Engineer: The target is a DUF2969 domain-containing protein from Fructobacillus: MSKKNQSFAVSLKKEGDLVKVFVDEREIGQIEENQGTFAGTLGKQVVIASAQSEDEALQAMLASYNLYY

The starting antibody Fv, numbered sequentially along each chain, is: VH: EVQLVQSGAEVKKPGESLKISCKGSGYTSTVYFIGWVRQMPGKGLEWMGIILLNNGNTRYSPSFQGQVTISADKSISTAYLQWSSLKASDTAMYYCARYEVLDYTLTIAIWGQGTMVTVSS VL: DIQMTQSPSTLSASVGDRVTITCRASQSISDFLAWYQQRPGKAPKLLIYKASSLQSGVPSRFSGSGSGTEFTLTISSLQPDDFATYYCQHGFFGGRPSTFGQGTKVEIK

Co-folded model of the target and the binder:
Amino acid sequence: MSKKNQSFAVSLKKEGDLVKVFVDEREIGQIEENQGTFAGTLGKQVVIASAQSEDEALQAMLASYNLYY
Amino acid sequence: EVQLVQSGAEVKKPGESLKISCKGSGYTSTVYFIGWVRQMPGKGLEWMGIILLNNGNTRYSPSFQGQVTISADKSISTAYLQWSSLKASDTAMYYCARYEVLDYTLTIAIWGQGTMVTVSS
Amino acid sequence: DIQMTQSPSTLSASVGDRVTITCRASQSISDFLAWYQQRPGKAPKLLIYKASSLQSGVPSRFSGSGSGTEFTLTISSLQPDDFATYYCQHGFFGGRPSTFGQGTKVEIK
Repeated sequence: MSKKNQSFAVSLKKEGDLVKVFVDEREIGQIEENQGTFAGTLGKQVVIASAQSEDEALQAMLASYNLYY
Repeated sequence: EVQLVQSGAEVKKPGESLKISCKGSGYTSTVYFIGWVRQMPGKGLEWMGIILLNNGNTRYSPSFQGQVTISADKSISTAYLQWSSLKASDTAMYYCARYEVLDYTLTIAIWGQGTMVTVSS
Repeated sequence: DIQMTQSPSTLSASVGDRVTITCRASQSISDFLAWYQQRPGKAPKLLIYKASSLQSGVPSRFSGSGSGTEFTLTISSLQPDDFATYYCQHGFFGGRPSTFGQGTKVEIK
């Protein structure tokens, strides 16, 4: 799924309990739900440990990606 | 209520080291982007850099890269700004700033009260 | 790096005036632009994020517009509390470092 108002193309792929996050067709990280909260990682680095929604985790991951990568 | 409380004003001499702090409380989000902004007397705002407390990742303004160190202790929700050798030109107000992710952008939503640093012979 | 240029640097106005401040980016920043207000002796305060979105608790007389390289902050009817310095800030579009404009001081006429 592409997101509007981004400086890059974003897509998501669900694989079991994980949602993999892609930017310009390159996997950058994942979101994992655990008991109603969402953890977002970029590679091996935790960006957010317990977001209140998948979208919150995604927004934090993309902000961090944009800032540091 | 989210608050940023900075350490107190400092009066220093050139060549001395200094580490100032910014402690956050009342967080409603688990994403902790903290930035630092300089304001020299009578001048505008200058972005210095940012740290993600969650993992310690930093990014500096090119103008401040190598001039200061931004660090954090996430266990106490505190970010630091540090000089190894102060110069008179470091005399300024230093604000810490909490960024929030607002509609996919990083924007400073909360500002600390400022720490005045005076460096004079 | 992206240069942010505000105009005017200083503006004299009366209570009730419509005030417009402009901010120009040296390269496109899409809508990754925020506006801040700083009253004398105080920390800055967020007014507008993402070029045109009003921050919670900010009076509706403040509005922002623009995209790309040209942005405006408008105060529809200036109030006594609005005499302050205003800054625009670029918010990491394309991964580039954040920068502030040089500021616009709004003074009582």

Analyst: Every structure and binding verdict here comes from computed models of the interface, not from measurement.

Engineer: Take VH Y32F + VL F92P+F93I. VH Y32 has no lasting contact. In CDR-L3, F92 rests on target L67 and hydrogen-bonds to N66 through its backbone, while F93 grazes target S7. What happens?

Analyst: Computed binding goes up, making this design the reference. VL P92 keeps the L67 contact, I93 brushes N66, and VH F32 stays clear. VL G95 gains a backbone-to-backbone bond with target N66. Proline may steady the loop, though no mutation is isolated.

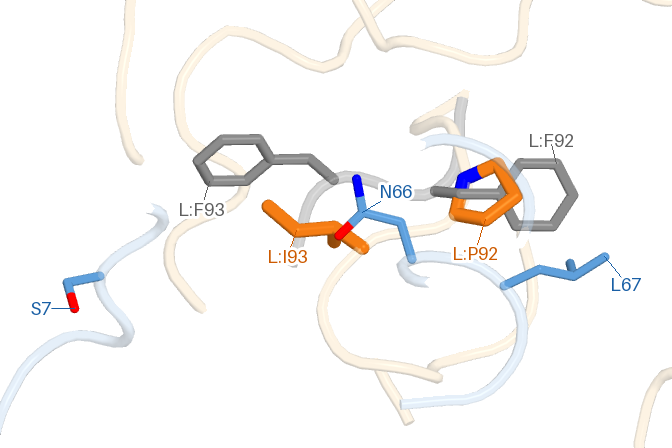
VL F92P+F93I by target S7, N66 and L67, with old side chains gray, new ones orange and target residues blue. Only one of the repeated predictions is pictured each time, with dashes for its possible hydrogen bonds; the description keeps to bonds found in a majority of the models.

Engineer: What about VH T30I+N55Q + VL G95S? VH T30 skims target I48, S50, A51 and E56, VH N55 bonds to target V46's backbone, and VL G95 has that N66 bond.

Analyst: It is a far poorer predicted binder, with no reliable placement on the target. One possibility is that CDR-L3 needs glycine's backbone freedom.

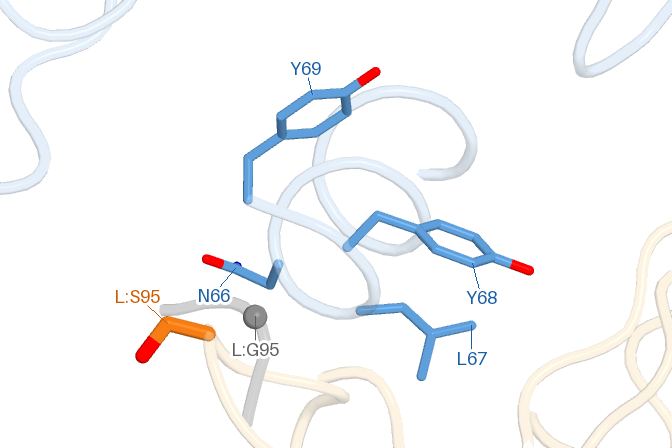
VL G95S overlaid on the reference pose, near target N66, L67, Y68 and Y69.

Engineer: In CDR-H3, V101 lies against target Q59 and A63, while VL I93 only brushes N66. How does VH V101A + VL I93N do?

Analyst: The pair is expected to reduce affinity. VH A101 keeps Q59 but loses A63, although VL N93 gains a backbone bond to N66. Alanine is probably too short to cover the helix.

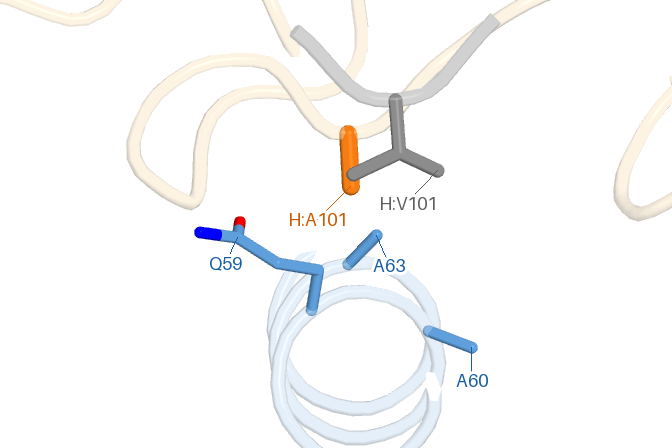
VH V101A with target Q59, A60 and A63.

Engineer: And VH N57Q+L106Y? N57 in CDR-H2 hydrogen-bonds to target Q45, and L106 in CDR-H3 sits on target A63.

Analyst: Computed binding goes down sharply, and no credible complex emerges. Tyrosine may be too bulky against the helix, but the longer glutamine could also contribute.

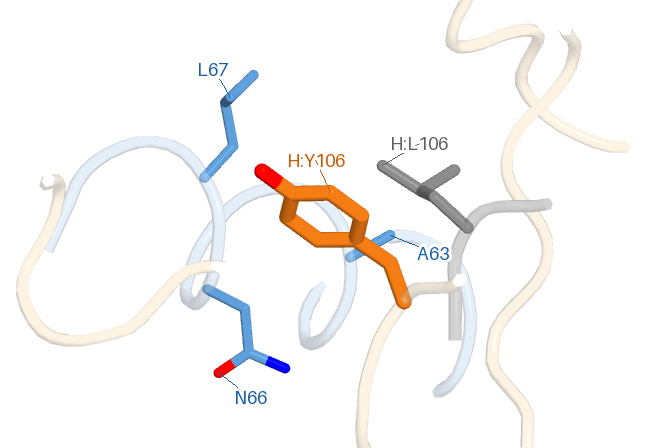
VH L106Y beside target A63, N66 and L67.

Engineer: Consider VH F33Y+N57L + VL G94R. F33 in CDR-H1 covers target A63 and S64, VH N57 bonds to Q45, and VL G94 lightly meets N66 and Y69.

Analyst: This is expected to be a stronger binder and becomes the reference. VH Y33 bonds to target S64 and leans on L67, while VH L57 lies against Y68. VL R94 reaches target F8, forms a salt bridge with D24 and bonds to N66 through its backbone. Arginine's length and charge plausibly extend the interface, though all three may contribute.

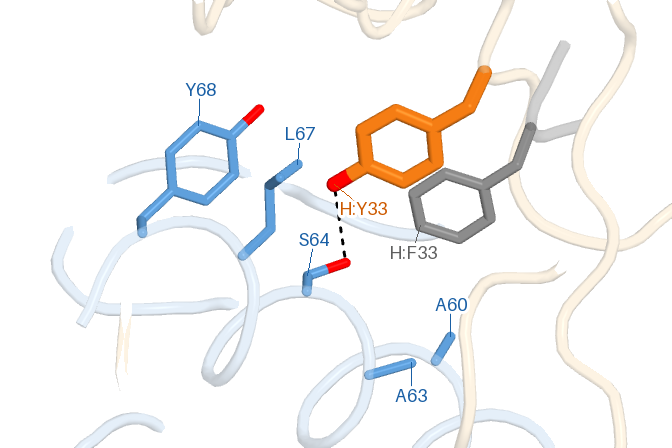
VH F33Y among target A60, A63, S64, L67 and Y68.

Engineer: Y104 in CDR-H3 touches target Q6, Q59 and L62 and hydrogen-bonds to D55. VL I93 grazes S7 and N66. What does VH Y104N + VL I93Y do?

Analyst: It is predicted to diminish binding. VH N104 touches L62 and makes a backbone bond to Q59, but loses D55 and Q6, while VL Y93 only brushes N66. Asparagine seems too short to replace the ring and hydroxyl.

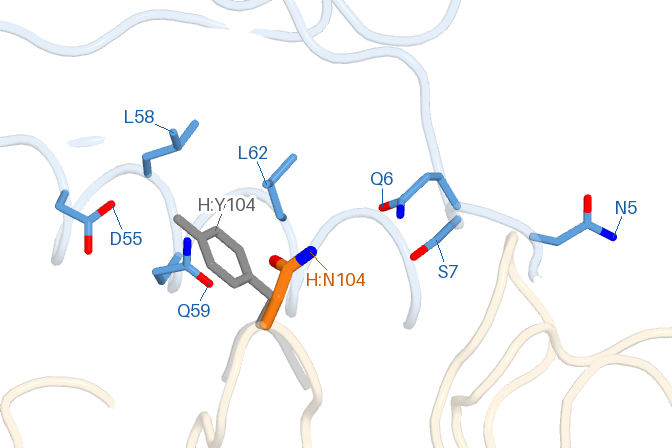
VH Y104N with target Q6, D55, Q59 and L62.

Engineer: How about VH N55K+Y104H? N55 now bonds to target Q45, and Y104 has those same contacts.

Analyst: Expect a much weaker binder. VH K55 touches Q45 without the hydrogen bond, and H104 keeps only Q59. Histidine offers a ring but apparently lacks the reach to target D55, although lysine may share the blame.

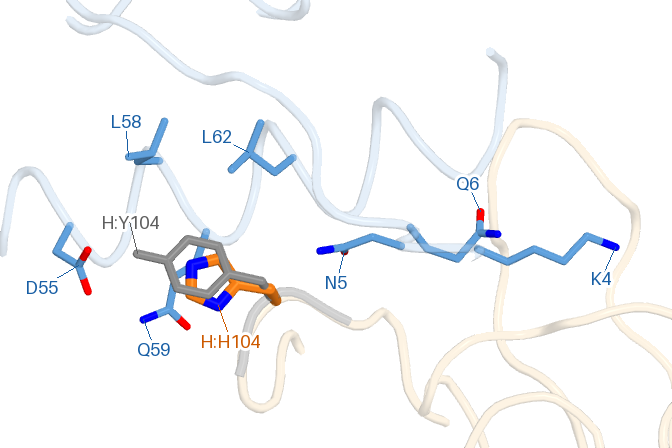
VH Y104H near target Q6, D55, Q59 and L62.

Engineer: Suppose we take VH Y33F + VL K50I. VH Y33 meets target S64 and L67, and K50 in CDR-L2 just reaches target N5.

Analyst: Computed binding holds about level, so the reference stays. VH F33 keeps L67 without the S64 bond, and VL I50 has no lasting contact. The ring seems to matter more than its hydroxyl, though contacts also shift elsewhere.

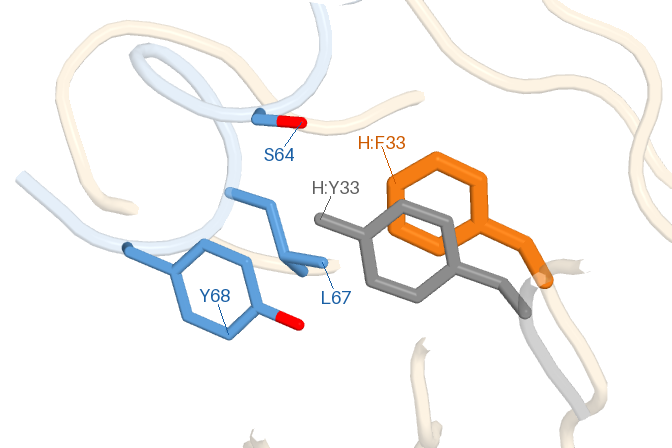
VH Y33F beside target S64, L67 and Y68.

Engineer: What of VH N55D+L57I in CDR-H2, where N55 bonds to target Q45 and L57 rests on Y68?

Analyst: Predicted affinity is essentially unchanged, and neither is kept. VH D55 only grazes Q45, but I57 covers Q45 and Y68, and VH N54 gains a bond to target V46's backbone. These gains may offset the lost bond.

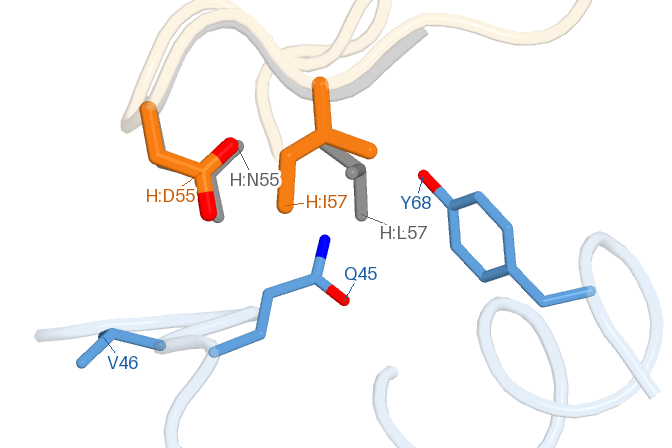
VH N55D+L57I with target Q45, V46 and Y68.

Engineer: And VL F32L+R94L? F32 in CDR-L1 skims target Q6, S7 and N66, while R94 engages F8, D24 and N66.

Analyst: That is predicted to diminish binding greatly. VL L32 settles against Q6, but L94 merely brushes N66 and Y69. Leucine cannot pair with target D24 and also loses F8, which likely explains much of the drop.

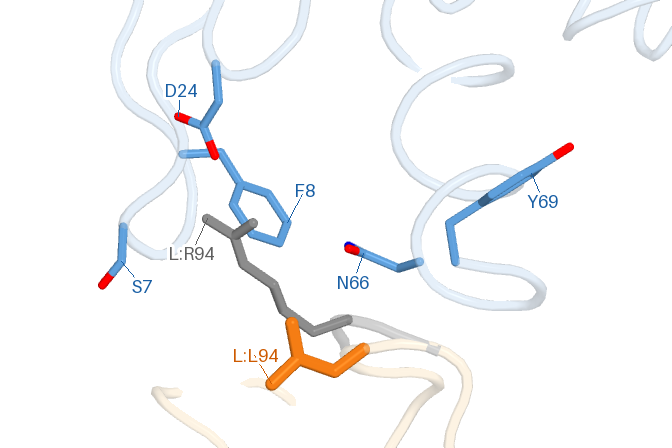
VL R94L near target S7, F8, D24, N66 and Y69.

Engineer: Now VH Y104H + VL I93L+R94S. VH Y104 spans target Q6, D55, Q59 and L62, VL I93 grazes S7 and N66, and VL R94 meets F8, D24 and N66.

Analyst: Computed binding falls steeply, leaving no dependable pose. Shortening both the tyrosine and the arginine probably removes separate anchors at once.

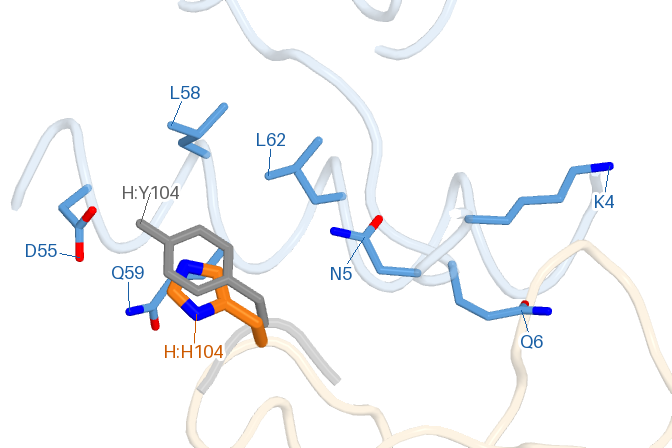
VH Y104H by target Q6, D55, Q59 and L62.

Engineer: What about VH L52S+E100F? L52 in CDR-H2 lies on target V47, and E100 in CDR-H3 has no lasting contact.

Analyst: These are expected to enhance affinity, so this design is the new reference. VH S52 grazes target Y68, and F100 stays off the target. VH N54 gains a bond to V47's backbone as N55 loses its Q45 bond. Serine may let the loop settle against the strand, or phenylalanine may act indirectly; the contacts don't decide it.

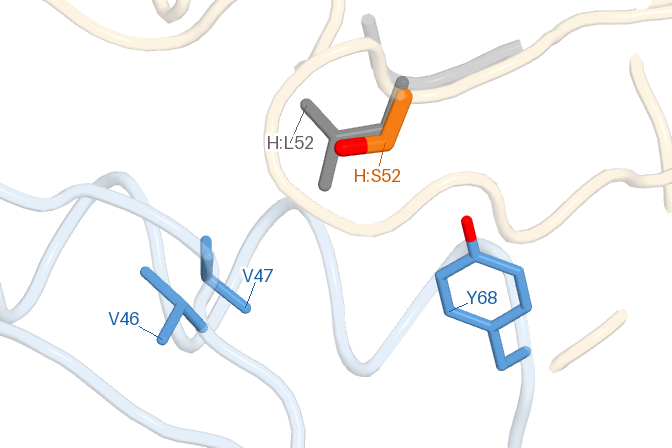
VH L52S with target V46, V47 and Y68.

Engineer: How does VH T28S+T105Q + VL D31N fare? Of the old residues, only VH T105 reaches the target, lightly, at A63.

Analyst: It is a comparable predicted binder, and the reference stands. VH S28 stays clear, Q105 skims target N5 and A63, and VL N31 bonds to N5. VL R94 loses its D24 salt bridge, so gain and loss may cancel.

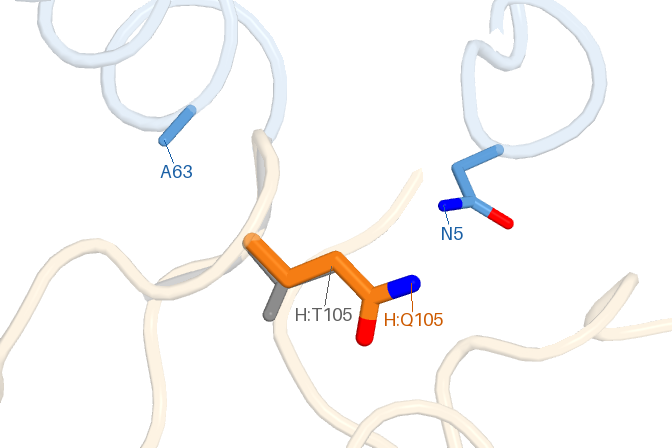
VH T105Q near target N5 and A63.

Engineer: Consider VH L57M + VL R94M+G95F. VH L57 covers target Q45 and Y68. VL R94 meets F8, D24, N66 and now S7's backbone, while G95 bonds to N66's backbone.

Analyst: This is expected to be a far weaker binder, and the model cannot place it with confidence. Methionine lacks arginine's charge, and phenylalanine may crowd a spot where glycine lies close to the target.

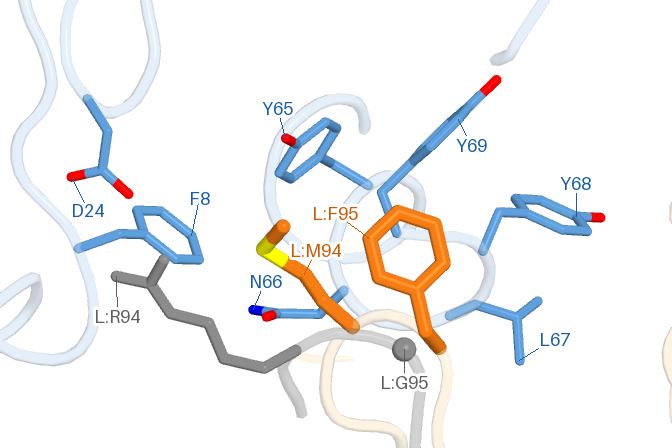
VL R94M+G95F overlaid on the reference pose, with target F8, D24, N66 and L67.

Engineer: And VH T105Q + VL D31N by themselves? VH T105 grazes target A63, and VL D31 has no lasting contact.

Analyst: Computed binding hardly moves, so neither carries forward. VH Q105 still grazes A63, VL N31 makes no N5 bond this time, and VH N54 loses its V47 bond. Both mutated positions look peripheral.

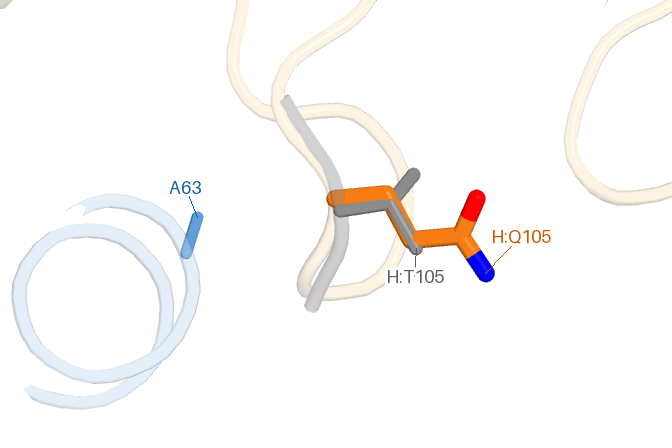
VH T105Q beside target A63.

Engineer: What happens with VH N55D+Y104H+L106D? N55 meets target Q45 and V46's backbone, Y104 holds D55, Q59 and L62, and L106 covers A63 and L67.

Analyst: They are expected to reduce affinity severely, with no trustworthy pose. VH N55D is tolerated alongside L57I, so suspicion falls on losing the tyrosine and putting a charge against a nonpolar patch.

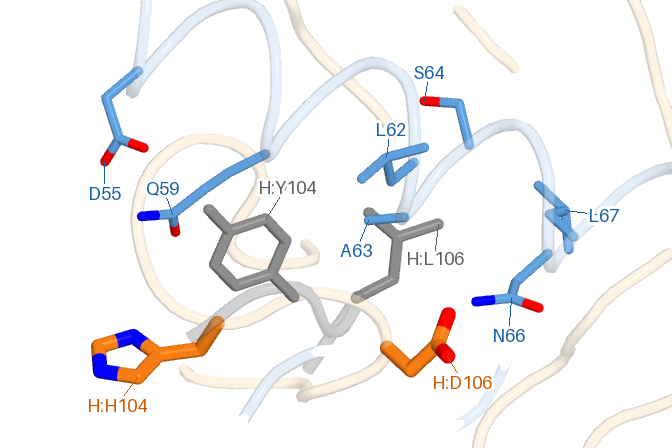
VH Y104H+L106D overlaid on the reference pose, by target D55, Q59, L62, A63 and L67.

Engineer: Take VH S52D+T58N+Y104N. S52 and T58 both skim target Y68, and Y104 engages D55, Q59 and L62.

Analyst: It is a much poorer predicted binder. VH D52 has no lasting contact, N58 still skims Y68, and N104 keeps only Q59. VH N54 and N55 lose their bonds to the target backbone, and V31 loses A60. Aspartate may unsettle CDR-H2, compounding the loss of tyrosine.

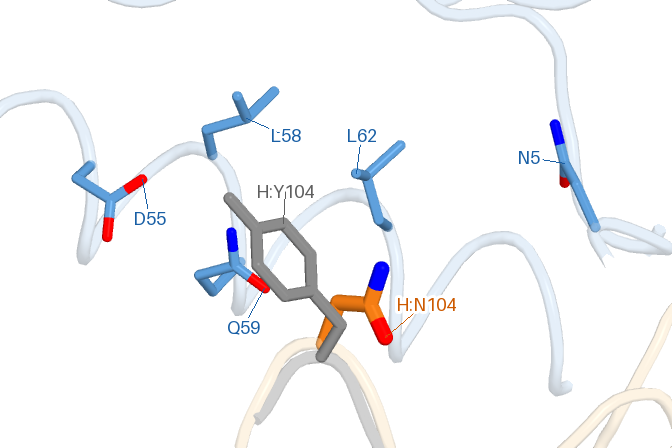
VH Y104N with target D55, Q59 and L62.

Engineer: Which design comes out best overall?

Analyst: The one carrying VH Y32F+F33Y+L52S+N57L+E100F + VL F92P+F93I+G94R. It is a far better predicted binder than the start, though its modelled interface is only moderately certain.

Its sequence is: VH: EVQLVQSGAEVKKPGESLKISCKGSGYTSTVFYIGWVRQMPGKGLEWMGIISLNNGLTRYSPSFQGQVTISADKSISTAYLQWSSLKASDTAMYYCARYFVLDYTLTIAIWGQGTMVTVSS VL: DIQMTQSPSTLSASVGDRVTITCRASQSISDFLAWYQQRPGKAPKLLIYKASSLQSGVPSRFSGSGSGTEFTLTISSLQPDDFATYYCQHGPIRGRPSTFGQGTKVEIK

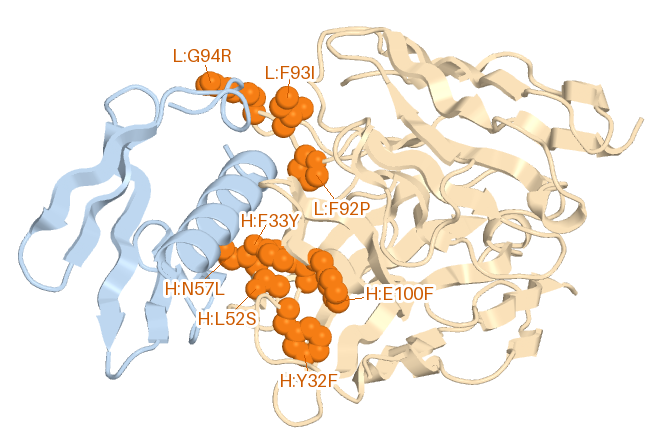
The whole final complex, with the target pale blue, the binder pale orange and side chains that differ from the start as orange spheres.

Engineer: So what does this target want from a binder?

Analyst: The predictions favor nonpolar cover along the target helix from Q59 to Y68: a ring at VH 33, valine at VH 101, leucine at VH 106, and leucine or isoleucine at VH 57. VH V31 and I50 and VL P92 add to that cover, and VH R59 meets target L67 and Y68.

They also favor two long side chains: VH Y104, reaching target D55 and L62, and VL R94, reaching F8 and D24. Backbone bonds complete the interface, with VH N54 and N55 meeting target V47 and V46, and VL G95 meeting N66.

With the caveat that these mutations all come in groups, the predictions argue against shortening VH 101 or 104, removing the charge at VL 94, giving VL 95 a side chain, or putting bulk or charge at VH 106.